# Mutating a minibinder against a WxcM-like protein

The target was a WxcM-like domain-containing protein from Bacteria candidate phyla.

Target sequence: MNNKKSSFYEFEFPQHTDTRGSLVPLEFDENLPFTPKRVYFLHSTPEDMIRGAHSHFIEEEIFMCIAGSCTALIDFDGTGKKEILLDSAQKAIYVGKNVWHEFKNFTPNAILLCLSSVNYLPGESNYELDYEEFQKLN

Starting binder: GRRSPAERAQEAREQAEMERILARALALGERDRDAGVEEFRQEIEEVSDRGARYAVRYLKRYIRAGNDTPLTRALLQAAIVRLTHV

Structure prediction before any mutation:
Amino acid sequence: MNNKKSSFYEFEFPQHTDTRGSLVPLEFDENLPFTPKRVYFLHSTPEDMIRGAHSHFIEEEIFMCIAGSCTALIDFDGTGKKEILLDSAQKAIYVGKNVWHEFKNFTPNAILLCLSSVNYLPGESNYELDYEEFQKLN
Amino acid sequence: GRRSPAERAQEAREQAEMERILARALALGERDRDAGVEEFRQEIEEVSDRGARYAVRYLKRYIRAGNDTPLTRALLQAAIVRLTHV
Repeated sequence: MNNKKSSFYEFEFPQHTDTRGSLVPLEFDENLPFTPKRVYFLHSTPEDMIRGAHSHFIEEEIFMCIAGSCTALIDFDGTGKKEILLDSAQKAIYVGKNVWHEFKNFTPNAILLCLSSVNYLPGESNYELDYEEFQKLN
Repeated sequence: GRRSPAERAQEAREQAEMERILARALALGERDRDAGVEEFRQEIEEVSDRGARYAVRYLKRYIRAGNDTPLTRALLQAAIVRLTHV
């Protein structure tokens, strides 16, 4: 029986806490669904801005809001955008190929961290920037 | 969601502005590709996200209609970079 790999899921990294604070380890060969080639983060996003708003044909990503909070808008099957609150530093989402993703409602201190499976790959081969076209592909 | 008459009017203004930007970039780029692309890159930084997304749709249609050149591909790339790399 063949199982289809999920293109989107929510998960948490382990968090270790003591009197000095907390540690959330990202172990590239142990608890990630791919080996990252690029790490970036968004900070200082104005409250009325929407970030992302595309899907990828090649790139896989993990997103974590490691300070403050924001809301992800995710469409993994073409049926509409679903809201997922990112308000815990250990919470992550896996955003695979052909998953529409947007981010909004950033708190002033929000830091949205991204791990990506490729170096920056601009262009039509990787990006779908039109939501209606994205929906047709599903 | 539904857009109000004011929102539709604003979108139409943004599309008209982008068409003027593209016309200038194409005209300059026919003489000097790098200058046309650079002018477009500078102009698209100042437009709304919606306007820049319109540029992508416009350029894809334009290329498909027989205008597939190094200039038009470079303009499309610039619009995609504006939308995906801050």

All structures and effects on binding described here came from computation, not experiment.

## Round 1

R53Y, L83E, H85N and V86M made the starting design a far poorer predicted binder. Originally, binder R53 hydrogen-bonded to the backbone of target G52, A53 and L129, while L83 and H85 rested against target L129 and Y120, respectively. The variant could not be placed reliably, perhaps because tyrosine lacks arginine's array of hydrogen-bond donors and glutamate suits a nonpolar neighbour badly.

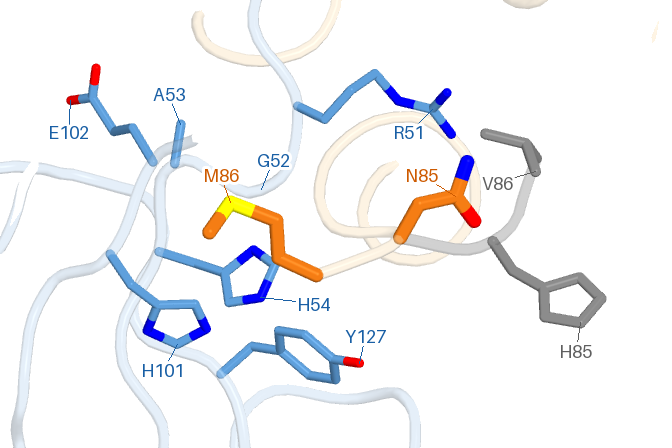
V86M and H85N overlaid on the earlier pose near target R51 and Y127, with old side chains gray, new ones orange and target residues blue. Each close-up shows one of several predicted models, with close polar atoms joined by dashes; the description keeps to bonds found in a majority of the models.

## Round 2

With K60R, Q77Y and V86R, predicted affinity was higher, and this variant became the running best. In helix 3, K60 had only grazed target E124 and E128, whereas arginine formed salt bridges with both. In helix 4, Y77 lay against target P122 and G123, which glutamine had hardly reached; aromatic rings often pack well against proline. Terminal R86 added a backbone hydrogen bond with target R51. Any of these could have contributed.

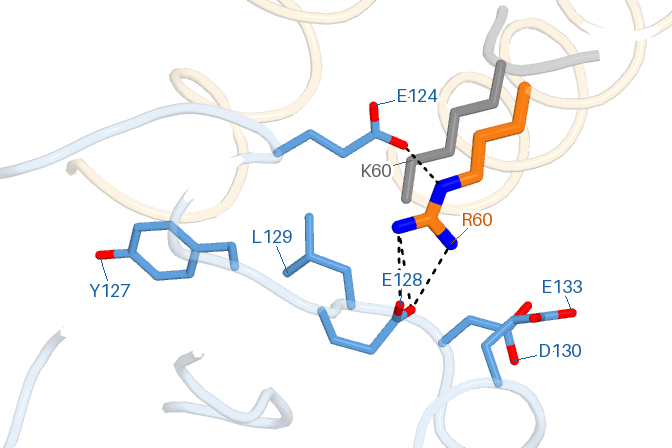
K60R beside target E124 and E128.

## Round 3

R53M, V56Y, T84F and H85F lowered predicted affinity sharply. No dependable complex emerged. Methionine could not reproduce R53's side-chain hydrogen bonds, and F84 lacked the hydroxyl of T84, which had bonded to target Y120, so lost polar contacts were a plausible cause.

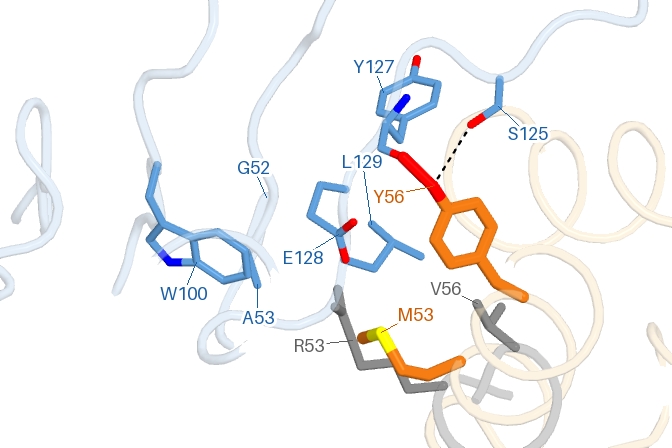
R53M and V56Y near target G52, A53 and L129.

## Round 4

The combination of Y54H, L76R and H85K gave a much poorer predicted binder, with no settled placement. Among the original residues, only H85 had made substantial contact, against target Y120. The contacts did not explain so large a loss.

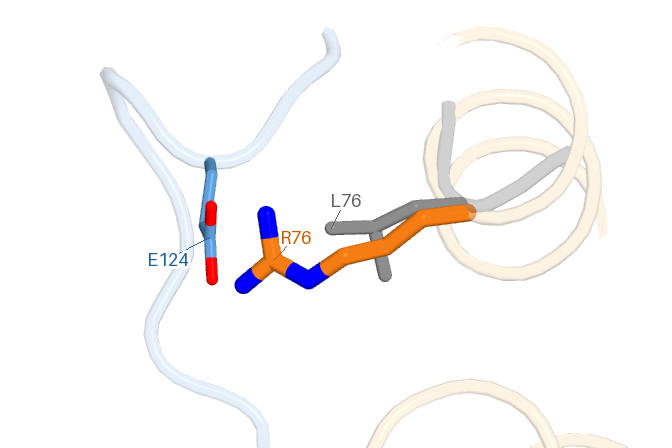
L76R overlaid on the earlier pose beside target E124.

## Round 5

After R60K, L76P, Y77H and R86Q, predicted affinity was lower. K60 kept the salt bridge to target E128, but both it and binder R73 lacked the former bridges to target E124. H77 packed against target P122 alone, and Q86 let go of target R51. Proline may also have strained helix 4. Gains elsewhere, including a bridge from R57 to target D130, evidently did not compensate.

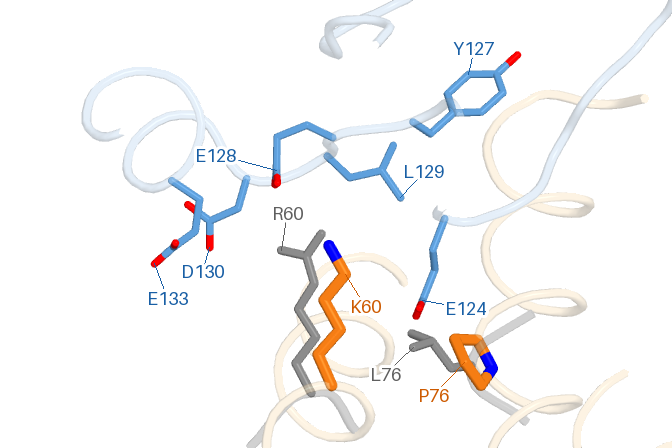
R60K and L76P near target E124 and E128.

## Round 6

R24E and V56S produced a far poorer predicted binder whose position was uncertain. R24, in helix 1, had made no lasting target contact, and V56 had merely brushed target L129, so direct contacts offered little explanation.

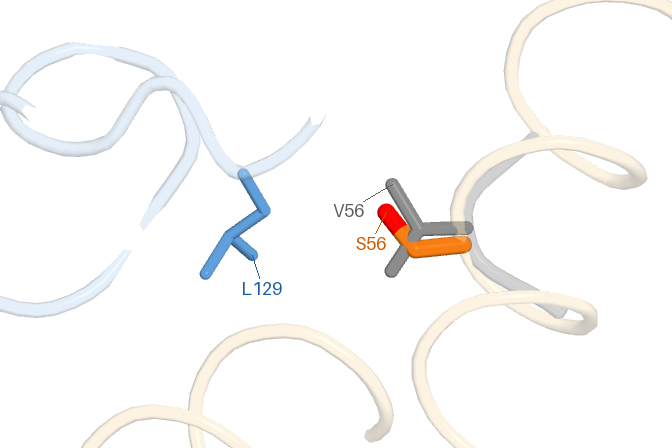
V56S overlaid on the earlier pose beside target L129.

## Round 7

A9E, R24E, Y77K and T84S left predicted affinity much lower, without a reliable complex. They removed the ring that had covered target P122 and trimmed the threonine lying against target Y127. Extra negative charge might also have disfavored this acidic site, a possibility shared with round 6.

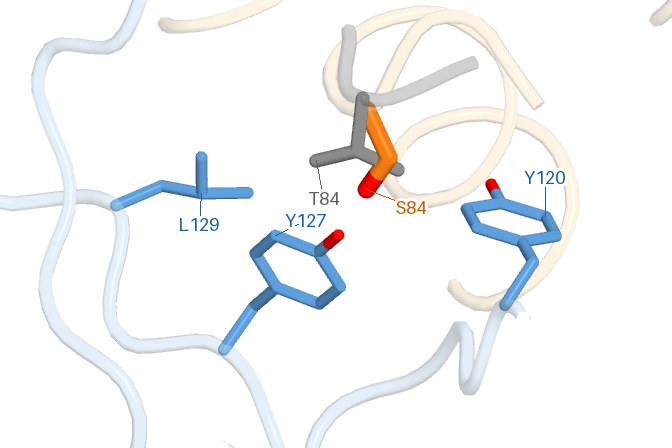
T84S overlaid on the earlier pose near target Y120 and Y127.

## Round 8

The variant carrying R73N, Y77I, I80W and H85V was a far poorer predicted binder and had no clear binding mode. I80 had nestled among target G123, E124, Y127 and L129, where tryptophan may have been too bulky. Neutral asparagine also could not replace R73's salt bridge to target E124.

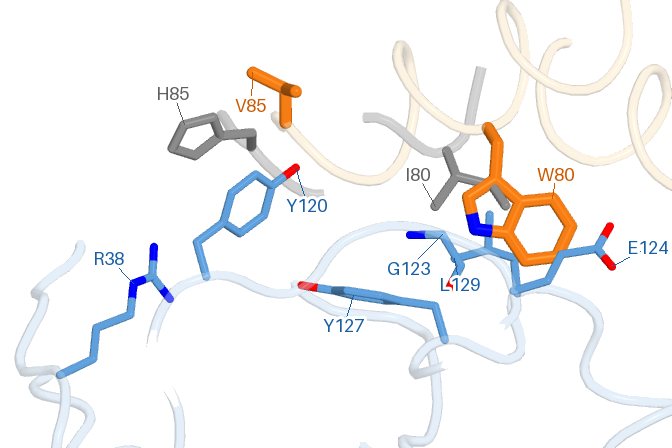
I80W and H85V near target Y120, Y127 and L129.

## Round 9

R60K and I80V lowered predicted affinity. Lysine lost the salt bridges to target E124 and E128, and the smaller valine no longer packed against target E124. Together with rounds 2 and 5, this suggested that arginine's longer reach suited position 60, although that mutation was never tested alone.

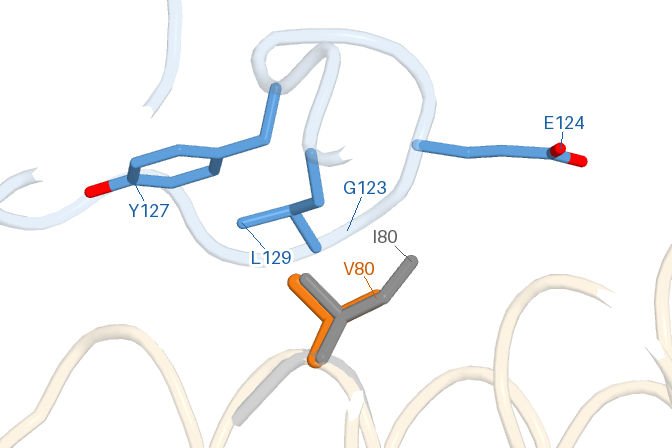
I80V among target G123, E124, Y127 and L129.

## Round 10

With A12R, Q15H and V47T, predicted affinity was essentially unchanged. These helix 1 and loop positions did not engage the target before or after, and the round 2 design remained the running best.

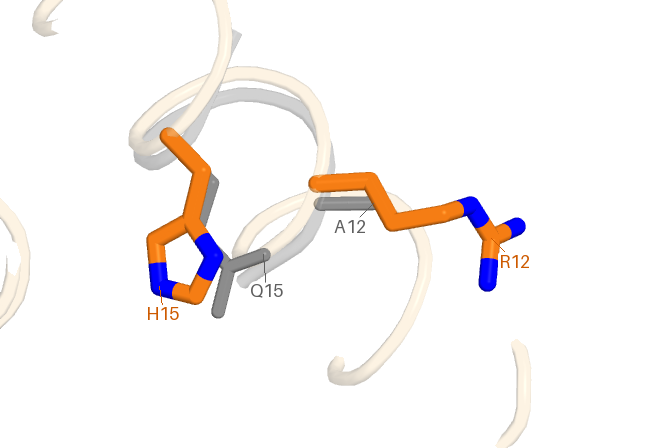
A12R and Q15H, with no target residue close enough to show.

## Round 11

L76R and V81D yielded a better predicted binder, and both were carried forward. Leucine had scarcely reached target E124, but R76 formed a salt bridge with it. V81 had leaned on target P122, whereas D81 hydrogen-bonded to target Y120. Meanwhile, binder R60 moved its bridge from target E124 to D130. Both new side chains thus found polar partners, a likely source of the gain.

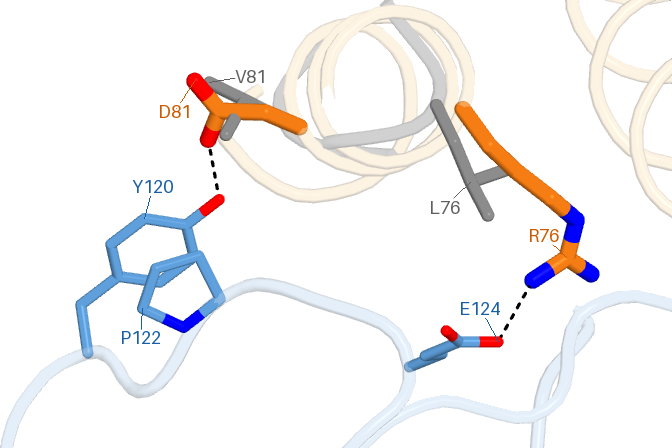
V81D and L76R near target Y120, P122 and E124.

## Round 12

R53F, R64V, R73K and R76F sent predicted affinity far lower, leaving no trustworthy structure of the complex. Besides R53's hydrogen bonds, the replaced arginines had supplied salt bridges from R64 to target E133 and from R73 and R76 to target E124. Only position 73 stayed positive, which probably weakened the match to these acids.

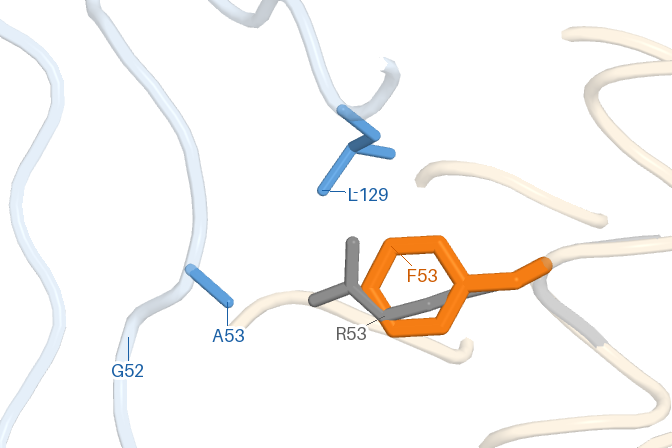
R53F overlaid on the earlier pose near target G52, A53 and L129.

## Round 13

L83V and H85K raised predicted affinity and joined the running best. Valine preserved the nonpolar contact with target L129. K85 still lay against target Y120, and both it and binder D81 gained backbone hydrogen bonds with that residue, suggesting a better seating of helix 4.

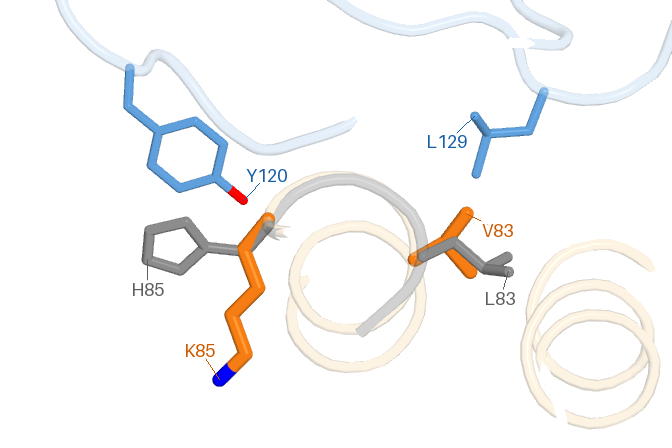
H85K and L83V beside target Y120 and L129.

## Round 14

V47T and Y54H made no appreciable difference to predicted affinity and were not kept. Neither position held a steady target contact. Every mutation from round 4 had now been tolerated elsewhere, so that loss apparently depended on the combination or the surrounding sequence.

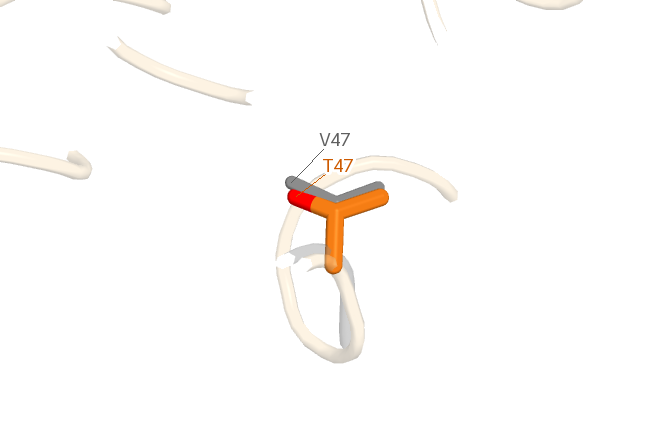
V47T, with no target residue near enough to draw.

## Round 15

Introducing R53K, R60M, R64Q and I80Y gave a much poorer predicted binder that could not be positioned with confidence. R60 had bridged to target E128 and D130, and R64 to target E133, which neutral replacements could not do. Lysine kept the charge at position 53 but offered fewer hydrogen-bond donors, and tyrosine may have fitted poorly at position 80.

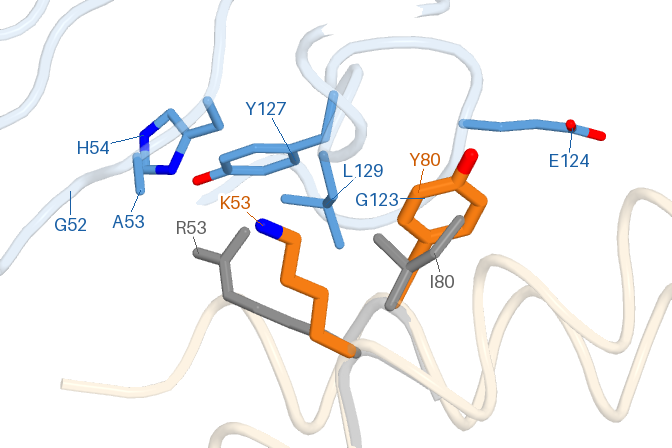
I80Y and R53K overlaid on the earlier pose near target G52, Y127 and L129.

## Round 16

Following I80D, D81G and K85R, predicted affinity was far lower and the binding mode unresolved. Aspartate put a charge where I80 had packed beside target E124 and L129, plausibly causing repulsion. Glycine removed a side chain that had engaged target Y120 and may have loosened the helix.

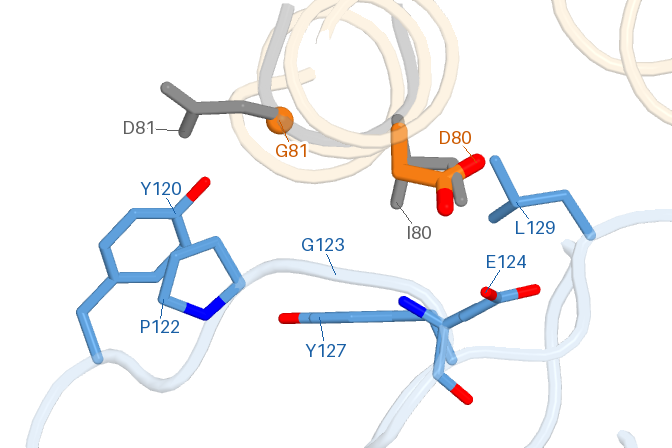
I80D and D81G overlaid on the earlier pose near target Y120, E124 and L129.

## Round 17

R2K, R33P, Q42R and V56S made a better predicted binder, the new running best. Positions 2, 33 and 42 had no persistent target contact, and S56 only skimmed target L129, where valine had packed. Binder T84 also lost contact with that leucine, while R60 gained a salt bridge to target E133. The bridge may have helped, but the contacts did not single out a responsible mutation.

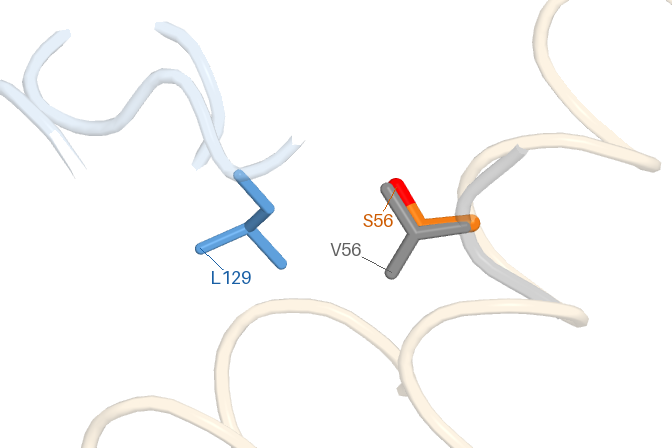
V56S beside target L129.

## Round 18

Y77A and I80Y brought predicted affinity much lower. Alanine gave up the packing against target P122 and G123, and binder D81 lost its hold on target Y120 and P122. Y80 retained isoleucine's partners, so the loss could have reflected the missing ring at 77, displacement of the helix by the larger residue at 80, or both.

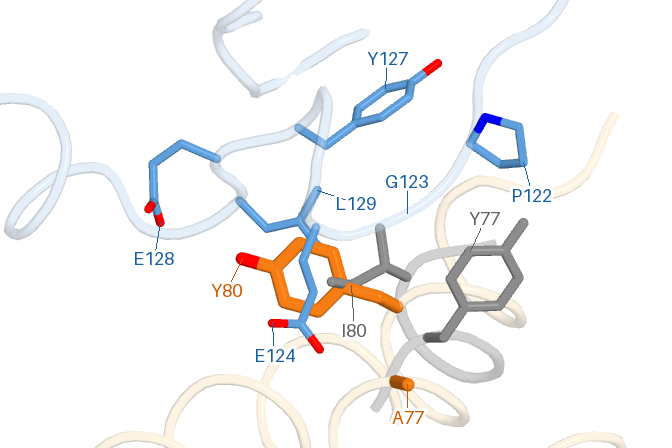
I80Y and Y77A near target P122, G123 and Y127.

## Round 19

With R53W, R76D and K85I, the design became a far poorer predicted binder with no credible placement. Tryptophan could not match R53's hydrogen bonding to the target backbone, and D76 reversed the charge that had paired with target E124. Either could have been costly, as could replacing K85 against target Y120.

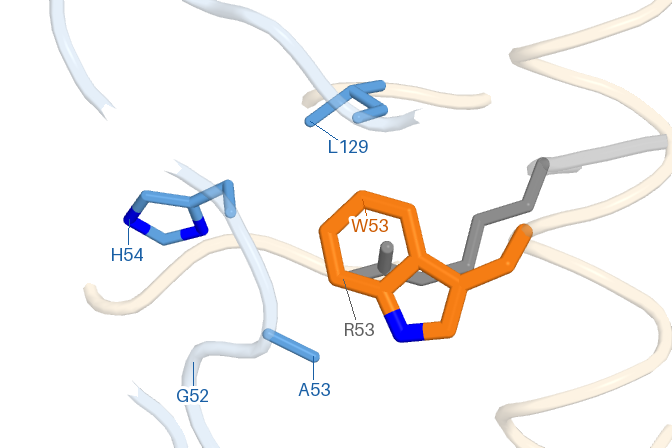
R53W near target G52, A53 and L129.

## The final design and what the target favored

The round 17 design was the best overall, with far higher predicted affinity than the start. It carried R2K, R33P, Q42R, V56S, K60R, L76R, Q77Y, V81D, L83V, H85K and V86R.

Final binder: GKRSPAERAQEAREQAEMERILARALALGERDPDAGVEEFRREIEEVSDRGARYASRYLRRYIRAGNDTPLTRALRYAAIDRVTKR

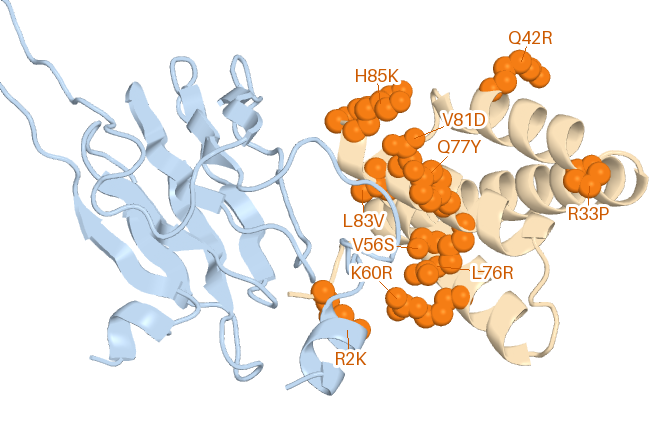
The final complex, with the target pale blue, the binder pale orange and side chains that differ from the start as orange spheres.

The predictions favored arginines on helices 3 and 4: R53 for the backbone of target G52, A53 and L129, R60 for target E128 and E133, and R76 for target E124. For packing, they favored tyrosine at binder position 77 over target P122 and G123, isoleucine at 80 against target Y127 and L129, and an aliphatic residue at 83. Binder D81, T84 and K85 supplied hydrogen bonds around target Y120, and R86 reached target R51.

Predicted affinity was lower in every variant that replaced binder R53, R60, Y77, I80 or T84, although these mutations always came with others. The changes to avoid therefore appeared to be removing arginines from the interface, losing the tyrosine at 77, and altering the size or charge of the residue at 80.